Scientist: I want to understand the patch of IacB, a bacterial protein, that this 73-residue minibinder covers. It runs from aromatic and charged helix residues, across a strand, to an acidic turn and a loop rich in proline and glycine. Everything we discuss here is computed, structures and binding effects alike; nothing has been measured. These are the two chains.

Target, IacB: MAVDFVPPEVPKPYRAILLGAATNGWFEASDEERREKVLPRFRQMIDEWKGMGAKVLATLDDDLFMVGQPGAPDFTWYLIFEIPSLEALAAMIQCLRKTVDGVRLDRYIRIEARLGRPFFLLESH

Binder, starting design: GKFTKKLFKGVEPGPPSLNIKEYKEAGFKLYKSLSPEERKEFIEELKKIKRSSDNKYAKKVAIHILWFISLFG

Here is the predicted structure of the unmutated complex.
Amino acid sequence: MAVDFVPPEVPKPYRAILLGAATNGWFEASDEERREKVLPRFRQMIDEWKGMGAKVLATLDDDLFMVGQPGAPDFTWYLIFEIPSLEALAAMIQCLRKTVDGVRLDRYIRIEARLGRPFFLLESH
Amino acid sequence: GKFTKKLFKGVEPGPPSLNIKEYKEAGFKLYKSLSPEERKEFIEELKKIKRSSDNKYAKKVAIHILWFISLFG
Repeated sequence: MAVDFVPPEVPKPYRAILLGAATNGWFEASDEERREKVLPRFRQMIDEWKGMGAKVLATLDDDLFMVGQPGAPDFTWYLIFEIPSLEALAAMIQCLRKTVDGVRLDRYIRIEARLGRPFFLLESH
Repeated sequence: GKFTKKLFKGVEPGPPSLNIKEYKEAGFKLYKSLSPEERKEFIEELKKIKRSSDNKYAKKVAIHILWFISLFG
């Protein structure tokens, strides 16, 4: 005899943190390619994400000072979004694979995403 | 290596904090002072640290120097 467990629904919108790193392709690219092609496409992709309903909550370049041993030293920039759905997050990540004017971002940047909810200790009130 | 040994002095596992800005700026200043051939060698030393160092602090510093060079170098 089994008891069915049905977890509570998690209300939308969700939160995601995107951890960003440059790939070898970024470092092997010329200055012109990075400045004139890669960065403009990256900015364009952010605008596309906003069009999917993503709202920027915070951004960080971690290039000033750190405390504690880095668990994953490759990551150097971080973006925190409020997003409307898992489908939106999936569509956002798929933008890295899209070729626009000869640029496909996943050759130059790598993103790990974590989907979650507001931190219970500080925002459950 | 030849260029990174002095630059990375003091980047050791131990103290729980790291002034990334200071090392990044010192690394960029060194880069700008080098000949084109020396710059290639310096970048390869940084890439080796990024790829293979057992010291995660050194990796973080090397990555930030490489990143800063890639944007402004």

Colleague: On the target, the helix patch centers on W26, F27 and R34, with A22 beside it. The strand is F65, M66 and V67, the acidic turn is D62 and D63, and the loop runs from G68 to F75. The binder lays its strand 1 and the start of helix 2 along the target's strand, with backbone hydrogen bonds from P16, L18, I20 and K21. Its helix 4 crosses the loop and ends on the helix patch.

Scientist: Take K21I, K60H and S70D together, on the starting design. K21 is in the binder's helix 2; K60 and S70 are in helix 4. What happens?

Colleague: The design is strongly disfavored by the calculation, so the start remains the current lead. K21 packs on L64, K60 forms a salt bridge with D62 and a hydrogen bond to the backbone of F75, and S70 hydrogen-bonds to W26. With the mutations, the model can't place the binder reliably, so no new contacts can be read. Histidine is mostly uncharged at neutral pH, which may weaken the pairing with D62, but the three changes can't be separated.

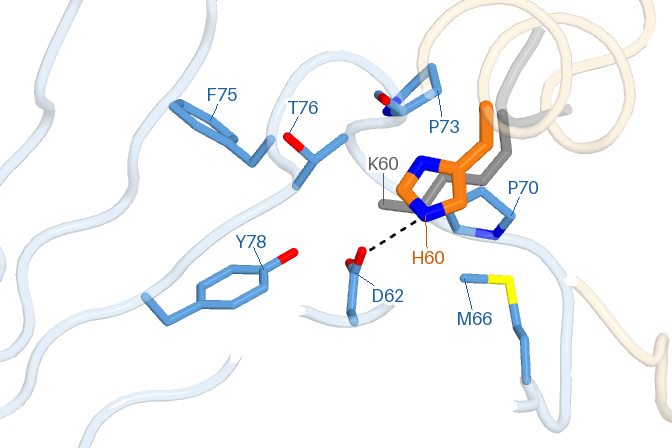
K60H beside the target's D62, M66, P70, P73, F75, T76 and Y78, with the old side chain gray, the new one orange and the target's residues blue. Here and below, any dashes link polar atoms that lie close in one sampled model; the text goes by what most predictions agree on, which may be fewer bonds.

Scientist: Next, L18I in strand 1, with K56Q and K60N in helix 4. Does the start tolerate those?

Colleague: No, a large predicted loss, and the lead is unchanged. L18 packs on the target's M66, K56 on P70 and P73, and K60 reaches D62, M66, P73 and F75. Again the variant has no trustworthy placement. Asparagine carries no charge to offer D62, a plausible part of the problem, though blame can't be assigned among the three.

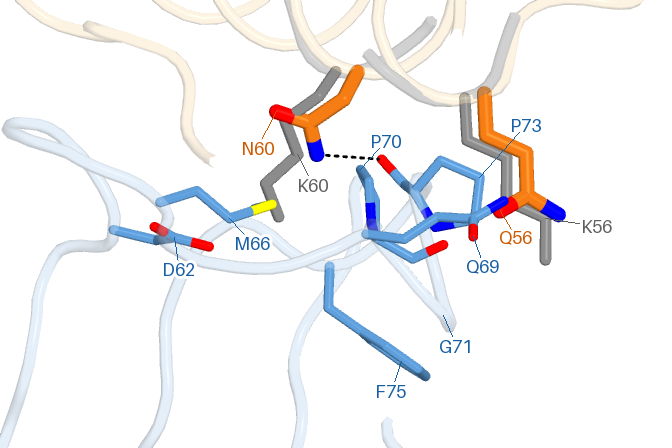
K60N and K56Q, drawn with target residues D62, M66, Q69, P70, G71, P73 and F75.

Scientist: What about K50F in helix 3 with I63R and S70F in helix 4?

Colleague: This design is predicted to bind far more weakly, and the start stays in front. K50 lies against F27, I63 touches D74, and S70 contacts W26 and R34. The modelled complex doesn't hold together well enough to show what replaces them. Phenylalanine can't make the hydrogen bond that S70's side chain gives W26, which may contribute; the other two mutations could matter as much.

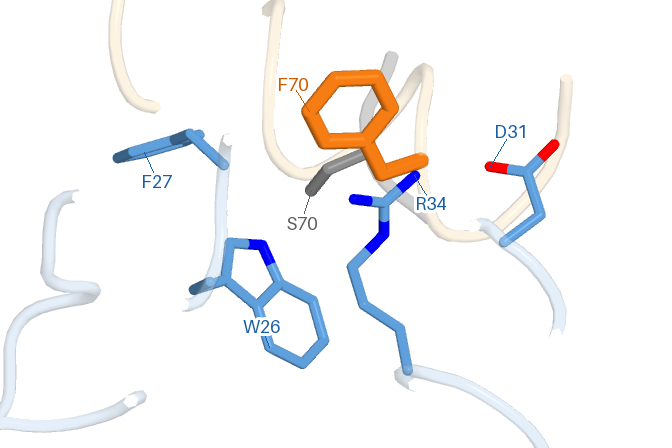
S70F near the target's W26, F27, D31 and R34.

Scientist: Now a single mutation: N19Q, in strand 1.

Colleague: The calculation sees essentially no difference, so the current lead is kept. N19 packs on the target's F65, and so does Q19. Both side chains are uncharged amides, one slightly longer than the other, which probably explains why so little changes.

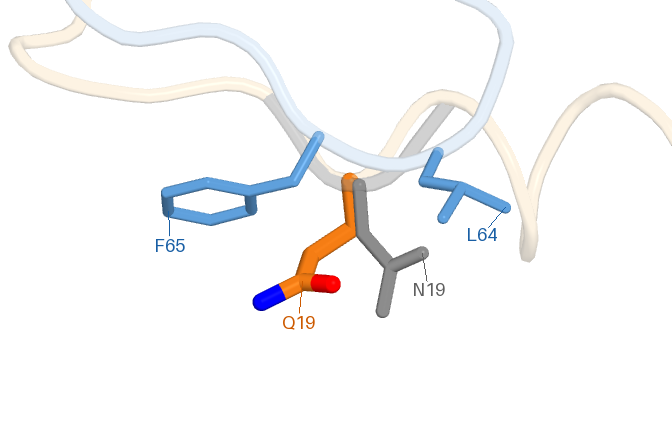
N19Q with the target's L64 and F65.

Scientist: And L71I, near the end of helix 4?

Colleague: It is disfavored, and the start is retained. Leucine and isoleucine both pack on W26, so the listed contacts don't explain the loss. The two are equally greasy but branch differently, so a poorer fit against the indole ring is possible.

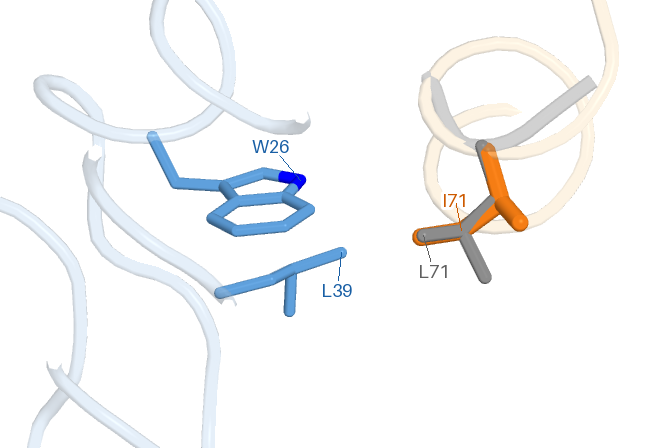
L71I facing the target's W26 and L39.

Scientist: W67M swaps a large aromatic on helix 4 for a slimmer, flexible side chain. How does that fare?

Colleague: It is predicted to bind more tightly, and it becomes the current lead. W67 packs on A22, W26 and W77. M67 keeps A22 and W26, gives up W77 and picks up F27. A likely reason is that methionine, being narrower and more flexible, settles more easily among these aromatic residues.

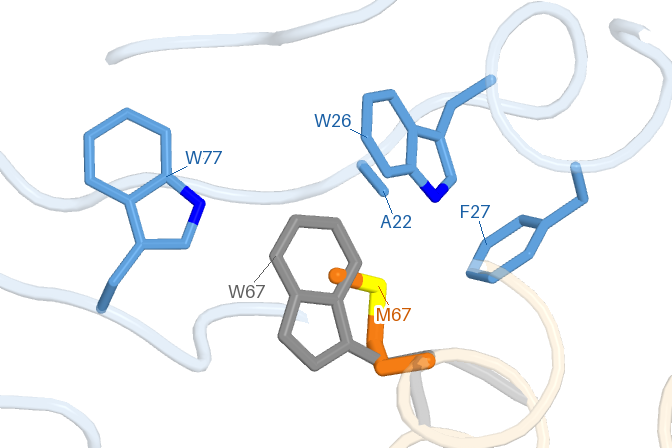
W67M among target residues A22, W26, F27 and W77.

Scientist: With M67 in place, try K24M in helix 2.

Colleague: A predicted loss, so the lead with M67 stands. K24 makes a salt bridge with D63. M24 still packs on D63, but it has no charge, and losing that attraction is the probable cost.

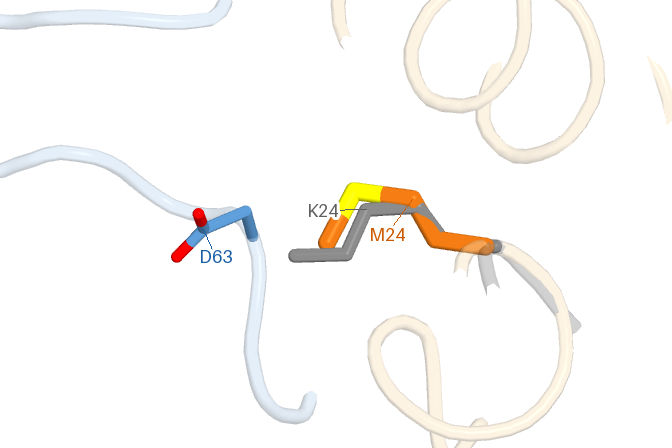
K24M beside the target's D63.

Scientist: Then S17L in strand 1, with K59R and L66T in helix 4, on the same lead?

Colleague: That combination is computed to be weaker, and it isn't carried forward. L17 keeps F65 but loses S17's contact with V67. R59 still touches P73 and adds a salt bridge with D74, while T66 stays on F27 as L66 did. Elsewhere, P16 loses its backbone hydrogen bond with G68, and K50 comes away from F27. The new salt bridge evidently doesn't make up for the rest, but which mutation does the damage is unclear.

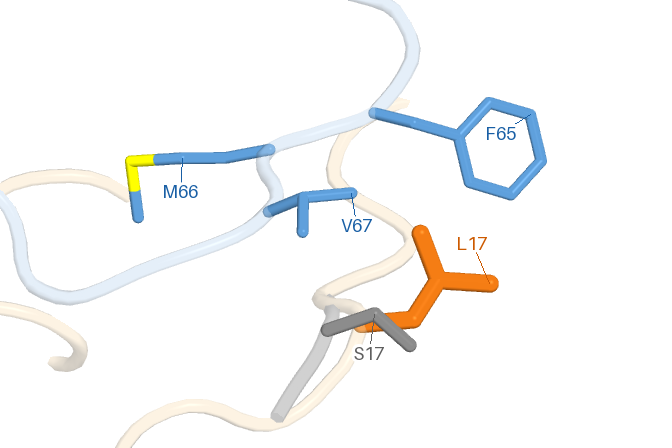
S17L with the target's F65, M66 and V67.

Scientist: K24 again, this time as K24R, together with A26K in helix 2 and S52D in helix 3.

Colleague: Also disfavored, and the lead holds. R24 remains positive and packs on D63, but it trades K24's salt bridge for a hydrogen bond to D63's backbone. Positions 26 and 52 have no lasting contact with the target before or after. The lost charge pairing may be the reason, though the two distant mutations can't be excluded.

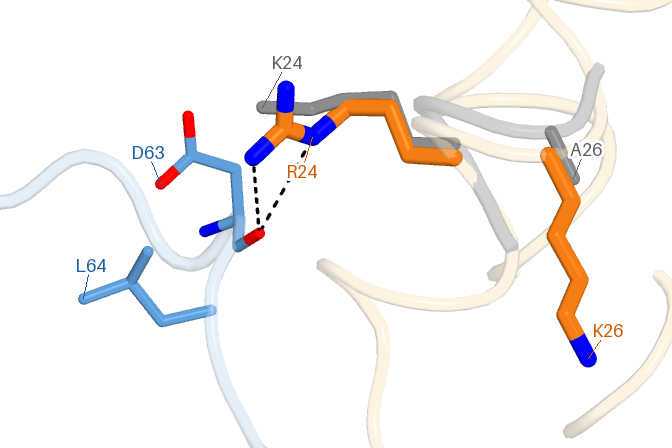
K24R and A26K, with the target's D63 and L64.

Scientist: S70I on its own, then. What does helix 4 do with a greasy residue there?

Colleague: It takes a large predicted loss, and the current lead stays. S70 hydrogen-bonds to W26 through its side chain and to R34 through its backbone, and packs on both. I70 keeps no stable contact with the target. The disturbance spreads: K21 loses its backbone bond with D63, Y57 its packing on M66, and M67 its contact with A22. Isoleucine is bulkier and can't hydrogen-bond through its side chain, so it probably suits this spot poorly.

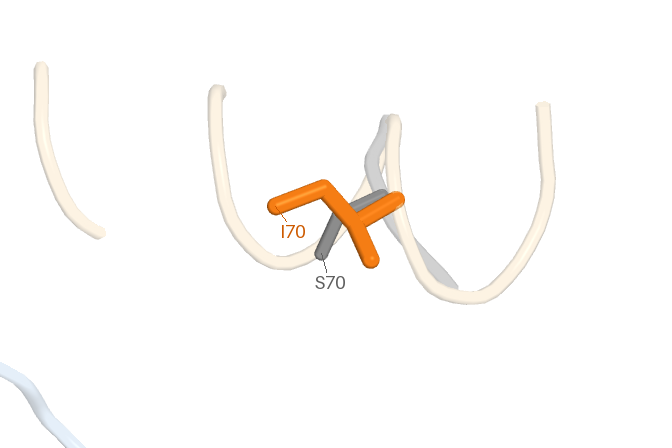
S70I, with the old binder laid onto the new pose and no target residue close enough to be drawn.

Scientist: K56M in helix 4, also alone?

Colleague: Practically neutral in the calculation, so the lead is left as it is. K56 packs on Q69, P70 and P73, and its side chain hydrogen-bonds to the backbone of G71. M56 drops that bond but keeps all three packing contacts, and nearby I63 now touches P73. Methionine's greasy chain against the prolines may offset the missing bond.

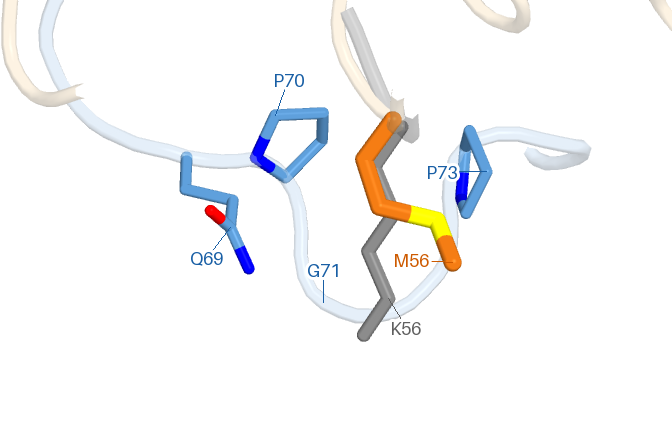
K56M over the target's Q69, P70, G71 and P73.

Scientist: Next come K60D, M67F and S70D, all in helix 4.

Colleague: The calculation strongly disfavors this one, and the lead survives. K60 pairs with D62, M67 packs on A22, W26 and F27, and S70 holds W26 and R34. The variant's position on the target is too uncertain to interpret. An aspartate at 60 would put a negative charge where the lysine met D62, so repulsion is a fair suspicion, but not an isolated cause.

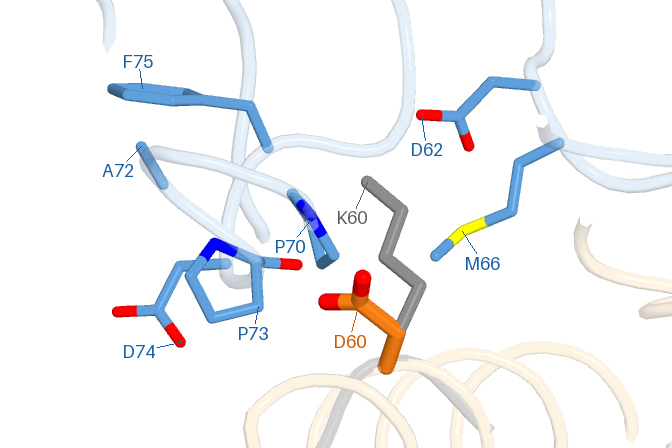
K60D, with the variant laid onto the earlier design's pose, near target residues D62, M66, P70, A72, P73, D74 and F75.

Scientist: S17W and N19I in strand 1, with K47F in helix 3, would make the surface greasier. Does that help?

Colleague: There is no meaningful change, and the lead isn't replaced. W17 packs on F65 and V67 just as S17 does, and I19 stays on F65 like N19. F47 now packs on F27, where K47 made only marginal contact, but K50 loses its own hold on F27. I63 also gains P73. The gain and loss at F27 may roughly cancel.

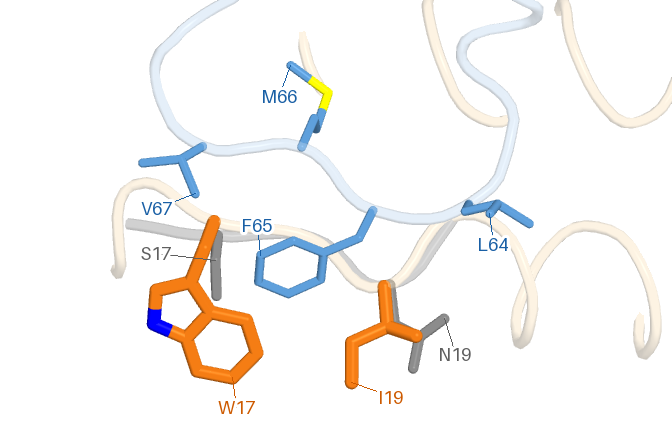
S17W and N19I along the target's L64, F65, M66 and V67.

Scientist: Consider three in helix 4: Y57F, K60R and L71N.

Colleague: Together they are predicted to bind much more weakly, so the lead is unchanged. Y57's side chain hydrogen-bonds to the backbone of Q69; F57 loses that bond and the contact with G68, while keeping M66, Q69 and P70. R60 preserves K60's links to D62, M66, P73 and F75, and adds P70. N71 only grazes W26, where L71 packs firmly. K24 gains packing on D63, to no visible benefit. Replacing greasy L71 with a polar residue beside an aromatic is one likely weakness, but the lost tyrosine bond is another candidate.

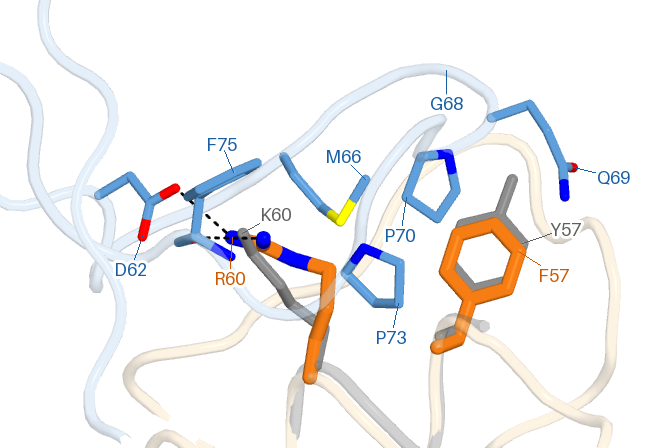
K60R and Y57F with the target's D62, M66, G68, Q69, P70, P73 and F75.

Scientist: L66P puts a proline into helix 4. What then?

Colleague: It is computed to bind less well, and the lead remains. P66 still packs on F27, as L66 does, so the direct contact isn't the issue. Around it, K50 loses F27, K56 loses P73 and M67 loses A22, while K24 gains packing on D63 and K60 a hydrogen bond to the backbone of P73. Proline tends to disrupt helices, which would fit these scattered shifts.

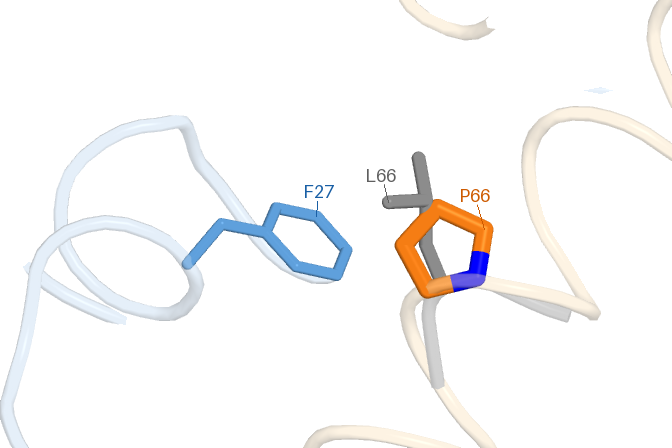
L66P facing the target's F27.

Scientist: S17Y and N19T in strand 1, with K50I in helix 3?

Colleague: A large predicted loss; the lead carries on. Y17 keeps S17's contacts with F65 and V67. T19 has only a faint touch on L64 and F65, where N19 packs on F65, and I50 loses K50's contact with F27 altogether. The thinner contact at 19 and 50 may be responsible, but the calculation doesn't say how much each contributes.

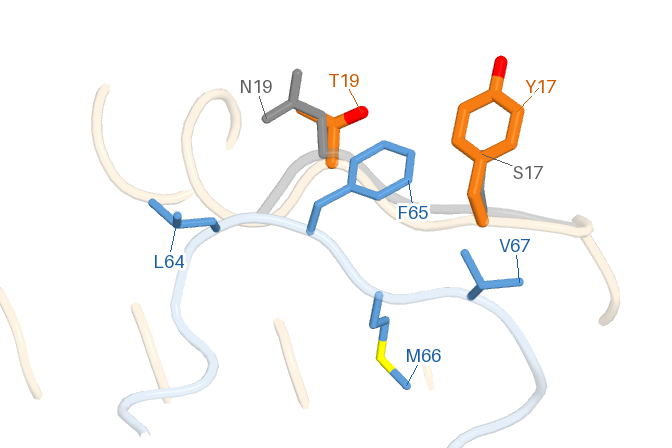
S17Y and N19T with the target's L64, F65, M66 and V67.

Scientist: Back on helix 4: K56R, Y57F and L66Y.

Colleague: Strongly disfavored, with no change of lead. R56 loses P73 and moves its hydrogen bond from the backbone of G71 to that of P70. F57 keeps Y57's packing on M66, G68, Q69 and P70 but not the hydrogen bond to Q69's backbone. Y66 stays on F27. The missing hydroxyl at 57 could matter, yet these modest contact changes don't fully account for so large a drop.

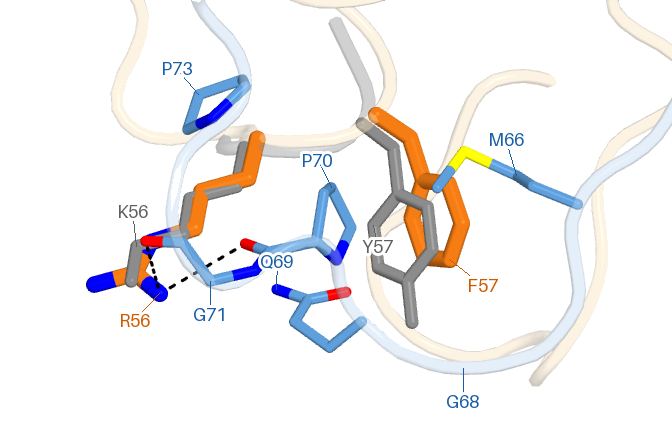
Y57F and K56R near the target's M66, G68, Q69, P70, G71 and P73.

Scientist: I20L at the start of helix 2, plus Y57R and K60R in helix 4?

Colleague: The design is predicted to be weaker, and the lead stays. L20 reproduces every I20 contact: D63, L64 and M66, plus the backbone bond with L64. R60 keeps K60's partners and adds P70 and a bond to D62's backbone. R57, however, loses all of Y57's packing and keeps only a hydrogen bond, now to the backbone of G68. Losing the aromatic ring over the loop is the likeliest cost, though it isn't tested alone.

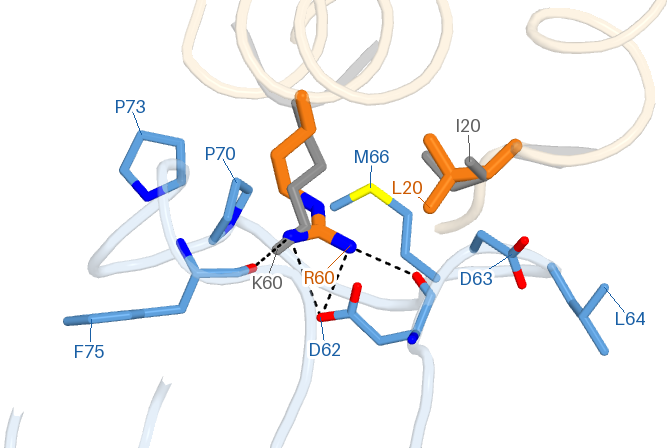
K60R and I20L, drawn with target residues D62, D63, L64, M66, P70, P73 and F75.

Scientist: Finally P15S in the loop before strand 1, N19D in that strand, and I20M.

Colleague: This one is favored by the calculation and becomes the current lead. S15, like P15, has no lasting contact with the target. D19 still packs on F65, and M20 keeps I20's packing on D63, L64 and M66 and its backbone bond with L64. The one listed gain is a hydrogen bond from P13's backbone to Q69. That may help, but the contacts explain little of the improvement, and no single mutation can be credited.

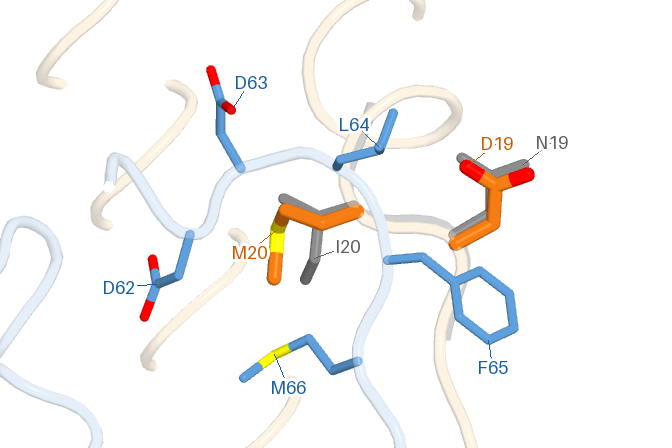
I20M and N19D beside the target's D62, D63, L64, F65 and M66.

Scientist: So which design ends up best?

Colleague: The one carrying P15S, N19D, I20M and W67M. It is predicted to bind far more tightly than the starting design, with a confidently modelled interface.

Best design: GKFTKKLFKGVEPGSPSLDMKEYKEAGFKLYKSLSPEERKEFIEELKKIKRSSDNKYAKKVAIHILMFISLFG

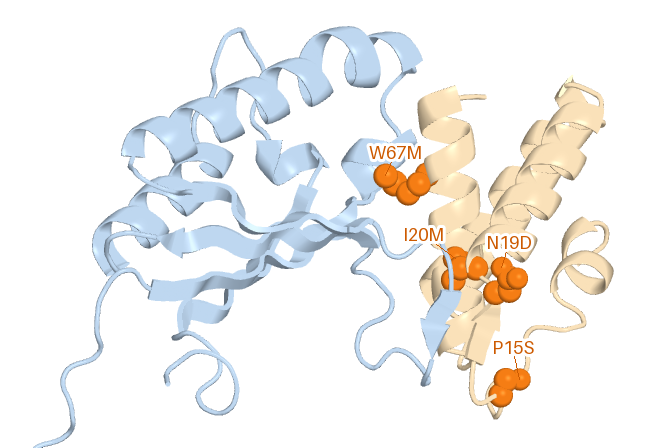
The whole final complex, target pale blue and binder pale orange, with the side chains that differ from the start as orange spheres.

Scientist: What does this surface want from a binder, then?

Colleague: The predictions favor three things. First, they favor a strand and helix start that pair with the target's backbone from D63 to G68. Position 19 is forgiving there: glutamine changes nothing, and aspartate sits in the best design. Position 20 wants a greasy side chain, with methionine in the best design. Serine at 17 is a safe choice, since none of its larger replacements comes with a gain.

Second, they favor positive charge facing the acidic turn. K24 is best left as lysine: methionine alone is worse, and arginine is worse in company. Keep K60 too. Histidine, asparagine and aspartate appear only in failed combinations, and arginine, despite holding the same contacts, only in weaker ones. Over the loop, Y57 should keep both its ring and its hydroxyl, although its replacements are never tested alone. Position 56 accepts methionine, so packing on the prolines seems to matter more there than charge.

Third, the helix patch wants careful fitting. S70 should stay small and able to hydrogen-bond; isoleucine alone is very costly. M67 is better than tryptophan, and L71 better than isoleucine. L66 is best kept, with proline clearly to be avoided.

The wider caution is that a retained contact doesn't guarantee retained binding: L71I and L66P both still touch their old partners, and both are predicted to be worse.